# Reviewing a minibinder for NAD(P)H-quinone oxidoreductase subunit N

A binder at this site has to cover exposed hydrophobic side chains, satisfy the polar backbone of a strand, and accommodate both acidic and basic residues nearby. The target is NAD(P)H-quinone oxidoreductase subunit N from the chromatophore of Paulinella chromatophora, and the binder is a helical protein of 66 residues.

Target sequence: MPLLLTGQEFRRDLERDGALALFVPLEGGAETRLMRRLRAVGYKAYLTSAKGLGDPEAYLLKLHEQHVPHLGRRMSTEGKPEGKSVGHVPKVMPMLGPLLEGKSPILLWLLEGQVLSSSELSAISNLPKREPRLKIVVEMGGARALRWESLGKLVESR

Starting binder: SMSPEMRRYVEEAARQLGGLTPDQLELARLSYEWAKKQGYPPSVVLPYPVAFARENARLQRRADQQ

Co-folded model of the target and the binder:
């Protein structure tokens, strides 16, 4: 079967659904070609492990209060409305904010997605609806052959 | 077209990462621009994209070796 159709179908489905679950055979390697094709059409691809995120909802979506090394000192806890507190990162997608500042389509590629709960997968599947330039691929546990499906539909079927 | 402040930010990212690939350079510039737009001191923001670049590079090397 033509390799070109597989890559075209993958990109089409990714752009249609925003987030895909990808099931990779144990042999591996086919997923690398899919990612490389997306890079070739202009995606900026960023890999990370779902294990490395800890709590993905907290890490991707929620504000992390950060102790500022230079002032070293706690910022006032007065809750200043200007949002210029040195120790604060915005609540909306603090890990993704810098990535989304550019103009390129962004591909977030999450390895080891089998460790994520249905609630976590649901949260991840909704991110592209809020950020149209963001596309997400979650690698799930293996299959006999390379296949993918909408992450949102996968979560709904549970 | 980098301002002196942005250049220092990018140079610090380069120091922490041991040099910058073209993608890492772009991420550093984008994170600086994001920080300025949001009104955060760039030094507060720098650790996030640096950590992300390190993890991405580590995982990419593993993927290339499979």
């Amino acid at each position: 079967m033509p390799l070109l159709l597989t890559g075209q179908e993958f990109r089409r489905d990714l752009e249609r659904d925003g987030a895909l679950a990808l099931f990779v055979p144990l042999e591996g390697g086919a997923e690398t070609r899919l990612m490389r094709r997306l890079r070739a059409v202009g995606y900026k691809a960023y890999l990370t492990s779902a294990k490395g995120l800890g709590d993905p909802e907290a890490y991707l979506l929620k504000l992390h209060e950060q102790h500022v090394p230079h002032l070293g000192r706690r910022m006032s806890t007065e809750g200043k409305p200007e949002g210029k507190s040195v120790g604060h990162v915005p609540k909306v997608m603090p890990m993704l904010g810098p990535l989304l500042e550019g103009k390129s389509p962004i591909l977030l590629w999450l390895l080891e997605g089998q460790v994520l709960s249905s609630s976590e997968l649901s949260a991840i599947s909704n991110l592209p609806k809020r950020e149209p330039r963001l596309k997400i691929v979650v690698e799930m546990g293996g299959a006999r052959a390379l296949r993918w499906e909408s992450l949102g539909k996968l979560v709904e079927s549970r | 077209s980098m301002s002196p402040e942005m250049r220092r930010y990018v140079e610090e990212a380069a120091r922490q990462l041991g040099g910058l690939t073209p993608d890492q350079l772009e991420l550093a510039r984008l994170s600086y621009e994001w920080a300025k737009k949001q009104g955060y001191p760039p030094s507060v923001v720098l650790p996030y994209p640096v950590a992300f670049a390190r993890e991405n590079a580590r995982l990419q090397r593993r993927a290339d070796q499979q």

All structures and binding effects described here are computed by a prediction model, not measured at the bench. Each candidate is made from the running best, initially the starting binder.

## 1. L30R/W34Q/G39W/L59V

In the binder's second helix, Leu30 rests on target Glu101 and Gly102, and Trp34 on Gly97, Pro98 and Glu101. Binder Leu59, in the third helix, covers target Leu47, Thr48 and Leu111, while loop residue Gly39 has no steady partner.

Predicted affinity falls sharply, and the edits are dropped. The model cannot place the binder reliably, plausibly because three hydrophobic contacts are disturbed together.

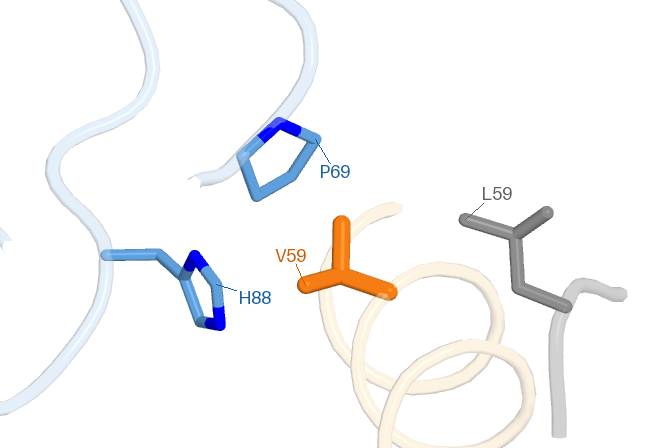
L59V near target Pro69 and His88, with the old binder overlaid on the new pose, the old side chain gray, the new one orange and target residues blue. Only one of the repeated predictions is pictured each time, with dashes for its possible hydrogen bonds; the discussion ignores those that don't recur across predictions.

## 2. N56Q/Q60R/A63E

On the binder's third helix, Asn56 touches target Tyr46 and hydrogen-bonds to the Leu47 backbone, Gln60 bonds to target Arg39, and Ala63 grazes target Thr32.

The prediction is essentially unchanged, so the starting binder stays. Gln56 keeps the backbone bond and Glu63 bonds to target Thr32. However, Arg60 approaches target Arg39, and Glu63 approaches target Glu31 and Glu139, so repulsion may cancel any gain.

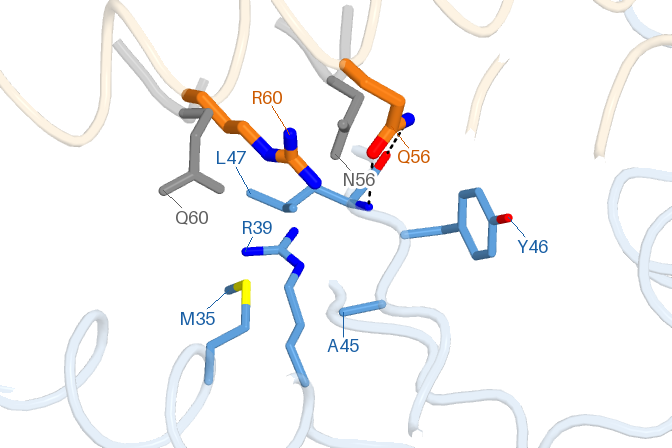
N56Q/Q60R with target Met35, Arg39, Tyr46 and Leu47.

## 3. Y9F/W34Y/Q60R

Binder Tyr9, in the first helix, has no steady contact. Trp34 lies against the target helix around Pro98, and Gln60 bonds to target Arg39.

This candidate comes out about level in the prediction and is not kept. In a shifted pose, Tyr34 retains the tryptophan's partners and adds target Met93 and Pro94, while Arg60 again faces a like charge. Another aromatic ring appears workable at position 34.

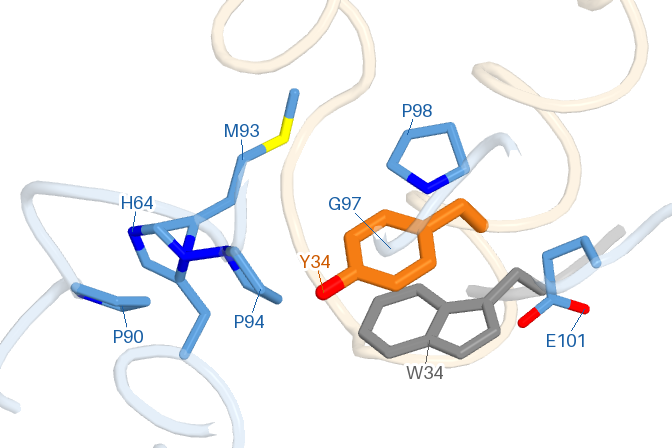
W34Y with target Met93, Pro94, Gly97, Pro98 and Glu101.

## 4. K37R/V45F/L59Y

Binder Lys37, in the second helix, forms a salt bridge with target Glu101. Val45, in the binder's loop, has no steady partner, and Leu59 covers target Leu47, Thr48 and Leu111.

The edits are predicted to stabilize the complex, and all three enter the running best. Arg37 preserves the bridge, Phe45 reaches target Pro94 and Pro98, and Tyr59 adds target Ser49. The larger rings probably bury more surface, though no edit is tested alone.

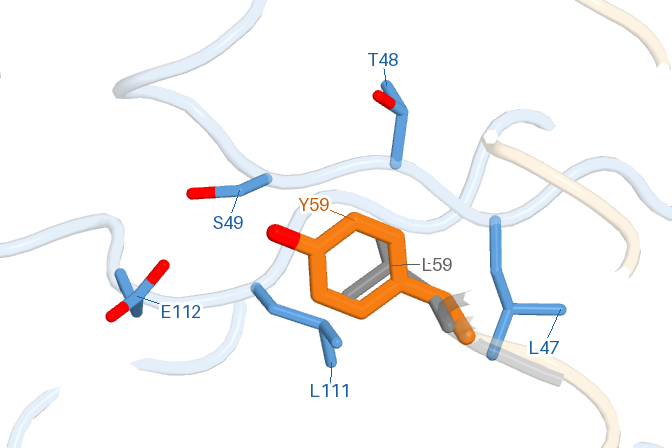
L59Y with target Leu47, Thr48, Ser49 and Leu111.

## 5. W34I/F52V

Binder Trp34 covers target Gly97, Pro98 and Glu101. Phe52, in the third helix, sits among target Tyr46, Met93, Met95 and Leu99.

By the model, this candidate is far less likely to bind, and it is discarded. No dependable pose emerges. Both replacements are hydrophobic, which suggests that small branched side chains lack the reach or flat face needed at one or both positions.

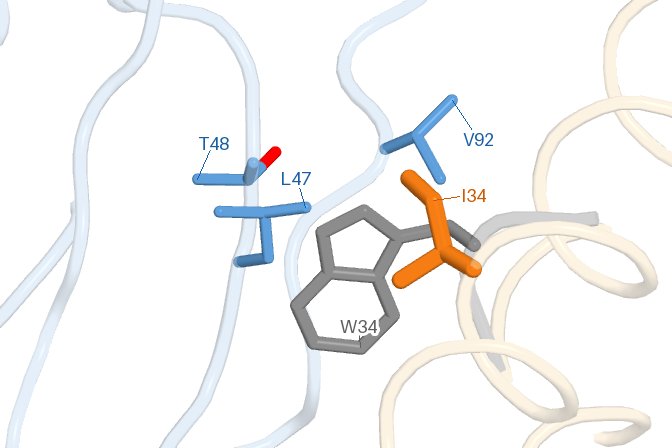
W34I near target Leu47, Thr48 and Val92, with the old binder overlaid on the new pose.

## 6. D23Q/R37N/Q38F/F52I

Binder Asp23 and Arg37 form salt bridges with target Lys44 and Glu101, respectively. Gln38 brushes target Gln66 and Val68, and Phe52 occupies the hydrophobic patch beside target Tyr46.

The set comes out far behind in the prediction and is dropped. Its placement is uncertain, and losing two charge pairs along with a ring could explain the result.

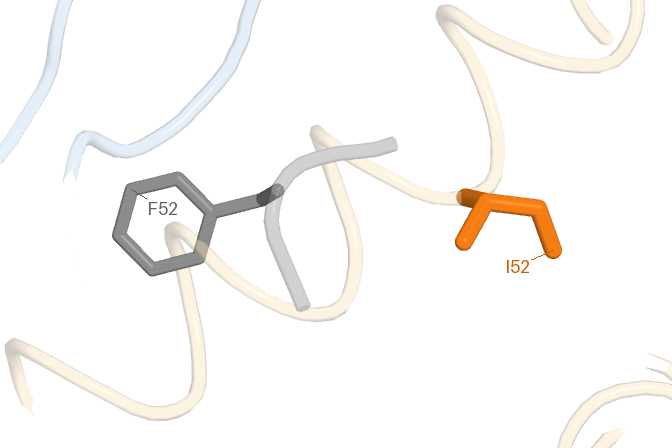
F52I, with the old binder overlaid on the new pose and no target residue near enough to draw.

## 7. E33K/R37H/E55Y/D64W

Binder Glu33 skims target Glu101, with which Arg37 pairs. On the third helix, Glu55 hydrogen-bonds to target Thr48, and Asp64 just reaches target Thr32 and Arg36.

Predicted affinity falls, leaving the running best unchanged. The new contacts cannot be trusted, but mostly neutral histidine would weaken the salt bridge, and tyrosine may not reproduce the glutamate's bond.

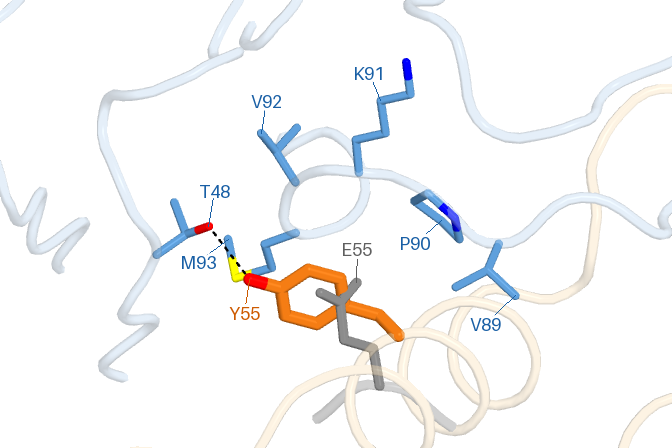
E55Y near target Thr48 and Val89 through Met93, with the old binder overlaid on the new pose.

## 8. W34I/E55N/N56D

Binder Trp34 lies over target Pro98 and its neighbours, while Glu55 and Asn56 bond to target Thr48 and the Leu47 backbone, respectively.

The edits are predicted to destabilize the complex severely and are not kept. There is no reliable pose. Both candidates containing Ile34 fare badly, which casts suspicion on it, although the altered strand contacts could also be responsible.

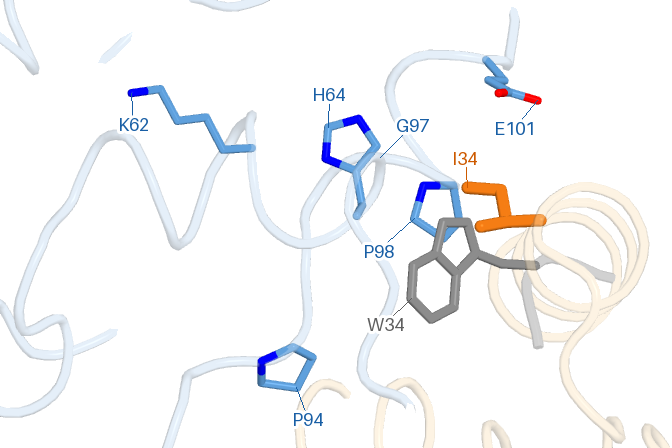
W34I with target Pro94, Gly97, Pro98 and Glu101.

## 9. P41S/N56Q

Pro41, in the binder's loop, has no steady contact. Asn56 touches target Tyr46 and bonds to the Leu47 backbone.

Predicted affinity rises, and both edits are carried forward. Gln56 keeps those contacts, Ser41 meets target Arg74, and the pose shifts so that binder Tyr59 bonds to the target's Ser49 backbone. Binder Gln60 loses its bond to target Arg39. A freer loop, a longer amide or both may let the binder settle better.

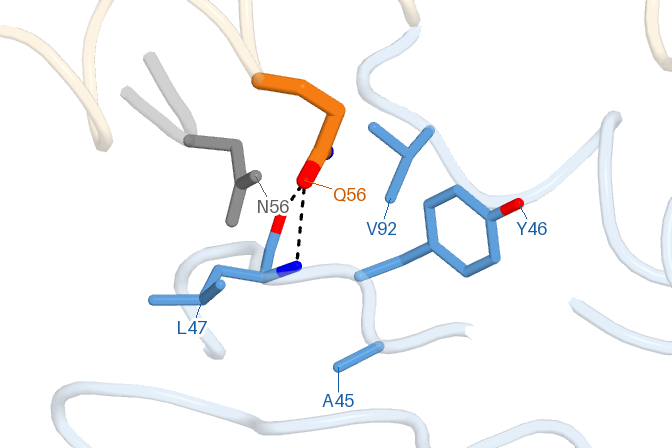
N56Q with target Ala45, Tyr46, Leu47 and Val92.

## 10. V44N/Y48N

Binder Val44, in the loop, now touches target Leu71 and Gly72. Tyr48, in the third helix, rests on target Val86 and Pro94.

The pair comes out behind in the prediction and is set aside. Asn44 has no steady partner, while Asn48 touches target Val89 and Met95 and bonds to the Pro90 backbone. These contacts apparently do not repay the lost hydrophobic bulk.

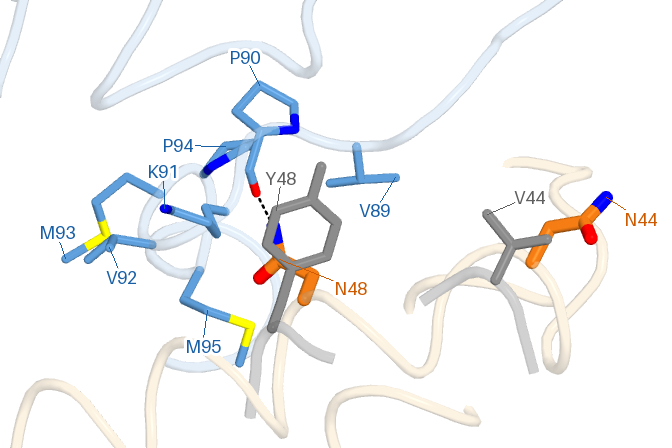
V44N/Y48N with target Val89 through Met95.

## 11. E33R/V44N/Q60R/A63E

Binder Glu33, Gln60 and Ala63 have no steady partners in the running best. Val44 lies against target Leu71 and Gly72.

The model finds this candidate far more likely to bind, and it becomes the running best. In a shifted pose, Arg33 bonds to the backbone of target Glu101, and Glu63 forms a salt bridge with target Arg39. Binder Tyr9, Ser31 and Trp34 gather around target Met93, while Asn44 and Arg60 make little or no contact.

Better charge matching is a likely reason, although no edit is isolated. Glu63 faces acidic residues in candidate 2, so its value seems to depend on the pose.

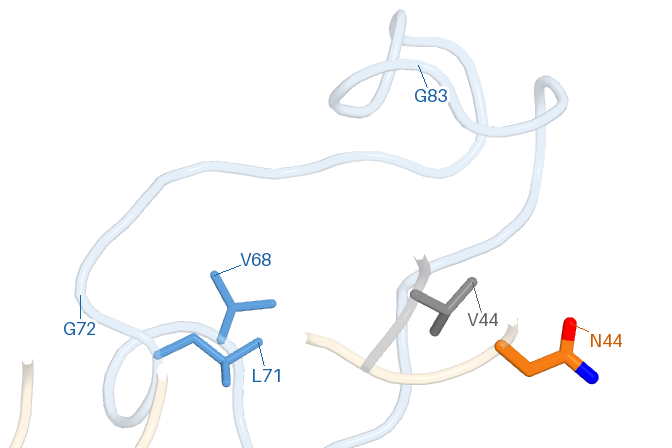
V44N with target Val68, Leu71, Gly72 and Gly83.

## 12. L30N/R37Y/Q56I

Binder Leu30 covers target Glu101 and Gly102, Arg37 pairs with that glutamate, and Gln56 bonds to the target's Leu47 backbone.

Predicted affinity drops steeply, and the running best stands. The model finds no convincing arrangement. Tyrosine cannot form the salt bridge, isoleucine has no hydrogen-bonding side chain, and asparagine offers little hydrophobic surface, so all three may contribute.

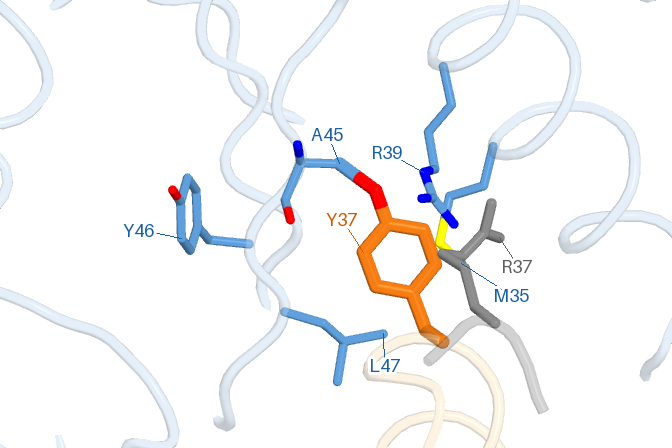
R37Y near target Met35, Arg39, Tyr46 and Leu47, with the old binder overlaid on the new pose.

## 13. L27I/Y59Q

Binder Leu27, in the second helix, only grazes target Leu99. Tyr59 covers target Leu47, Thr48 and Leu111 and bonds to the Ser49 backbone.

A large destabilization is predicted, so neither edit is kept. Ile27 still grazes the same leucine, but Gln59 retains only target Leu47, and the pose moves. Loss of the ring is the likelier cause.

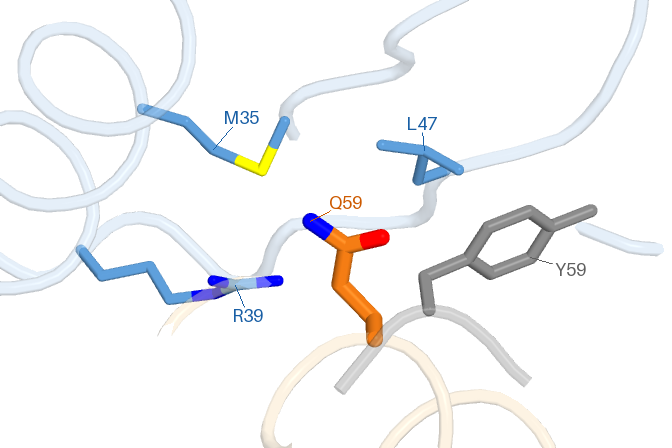
Y59Q near target Met35, Arg39 and Leu47, with the old binder overlaid on the new pose.

## 14. S31F/E55Q/Y59S

Binder Ser31, in the second helix, touches target Met93 and Pro98. Glu55 lies on target Tyr46 and bonds to Thr48, next to the patch that binder Tyr59 covers.

This candidate falls far behind in the prediction and is dropped. Phe31 keeps the serine's partners, Gln55 bonds to the target's Leu47 backbone instead, and Ser59 hardly reaches that leucine. Uncovering the strands again seems costly, though the other edits may share the blame.

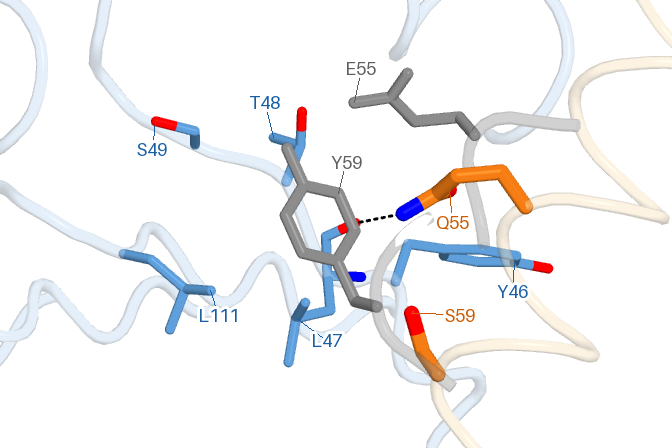
E55Q/Y59S with target Tyr46 through Ser49 and Leu111.

## 15. Y48W/E55L

Binder Tyr48 now nestles among target Met93, Met95, Pro98 and Leu99 and bonds to the Met95 backbone. Glu55 engages target Tyr46 and Thr48.

Binding becomes less likely, by the model, and the pair is rejected. Trp48 keeps the backbone bond and most of the packing, but Leu55 makes only glancing contacts. The cost may come from losing the bond to target Thr48, or from a bulkier ring displacing the binder.

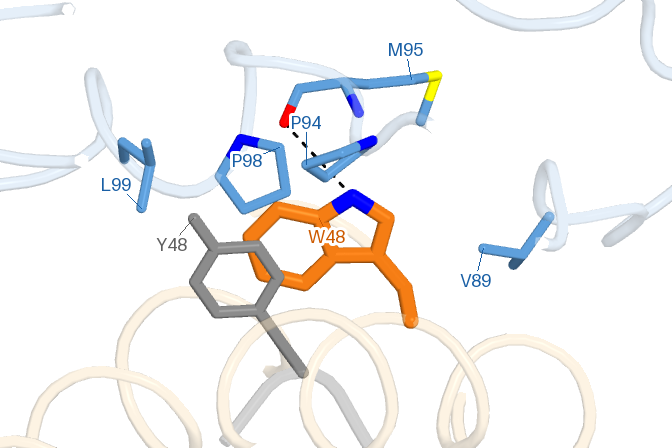
Y48W near target Pro94, Met95, Pro98 and Leu99, with the old binder overlaid on the new pose.

## 16. M6E/Y9F/Q24E

Binder Tyr9 rests on target Met93. Met6 and Gln24, in the binder's first and second helices, have no steady target contact.

Predicted affinity falls a long way, and the edits are discarded. None of the new residues engages the target, and binder Ser31 loses its packing. Y9F also appears in candidate 3 without a net loss, so either the hydroxyl matters only in the newer pose or the added acids are at fault. The contacts do not settle which.

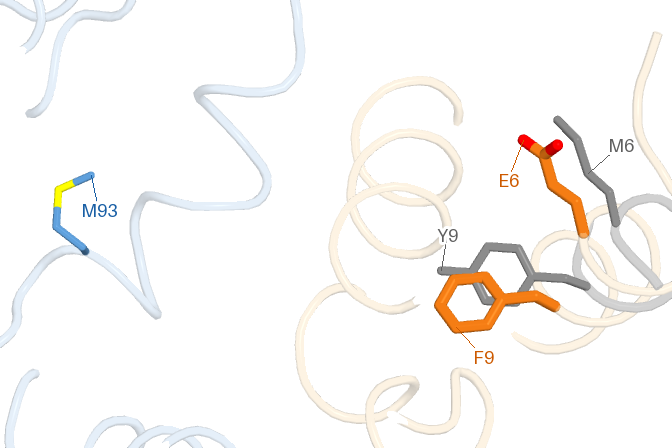
M6E/Y9F with target Met93.

## 17. S43Q/R54E

Neither Ser43, in the binder's loop, nor Arg54, in its third helix, steadily touches the target.

The pair is predicted to destabilize the complex greatly and is not adopted. Gln43 brushes target Met75, Glu54 has no partner, and binder Tyr9 and Ser31 leave target Met93. Contacts at the edited positions do not explain this, though the charge reversal may disturb the binder itself.

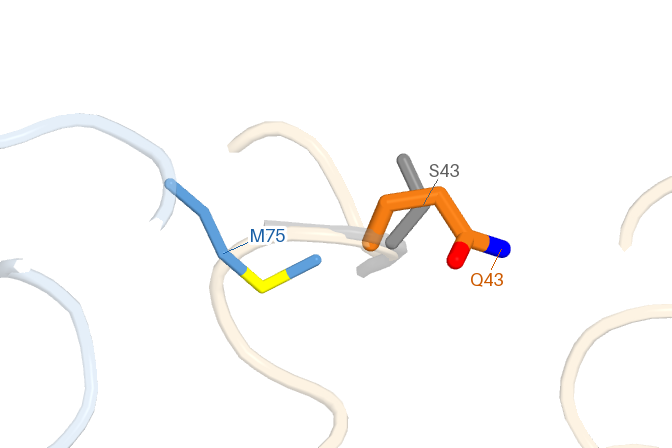
S43Q near target Met75, with the old binder overlaid on the new pose.

## What this target wants from a binder

Candidate 11 is the overall best, far ahead of the start in the prediction and with a confidently modelled interface. It carries E33R/K37R/P41S/V44N/V45F/N56Q/L59Y/Q60R/A63E.

Final binder: SMSPEMRRYVEEAARQLGGLTPDQLELARLSYRWAKRQGYSPSNFLPYPVAFAREQARYRRREDQQ

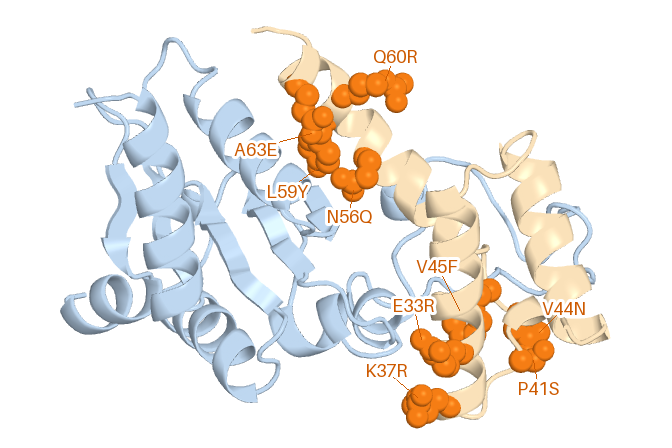
The final complex, with the target pale blue, the binder pale orange and side chains that differ from the start as orange spheres.

The predictions favor aromatic cover over two neighbouring surfaces. Binder Trp34, Phe45 and Tyr48 surround the target stretch from Lys91 to Glu101, supported by binder Tyr9, Leu30 and Ser31. Binder Phe52 spans target Tyr46 and Leu99, while Tyr59 covers the target strands at Leu47, Thr48 and Leu111.

They also favor hydrogen-bonding side chains at binder positions 55 and 56, facing target Thr48 and the Leu47 backbone. Complementary charges line the rim: binder Arg33 and Arg37 meet target Glu101, Arg62 meets target Glu31 and Glu139, and Glu63 meets target Arg39.

Because every candidate combines edits, these preferences remain inferences. The predictions argue against replacing the rings at binder positions 34, 48, 52 and 59 with smaller, nonaromatic side chains, removing the positive charge at 37, or giving up Leu30 or Glu55. They also warn against assuming that new acidic residues away from the interface are harmless.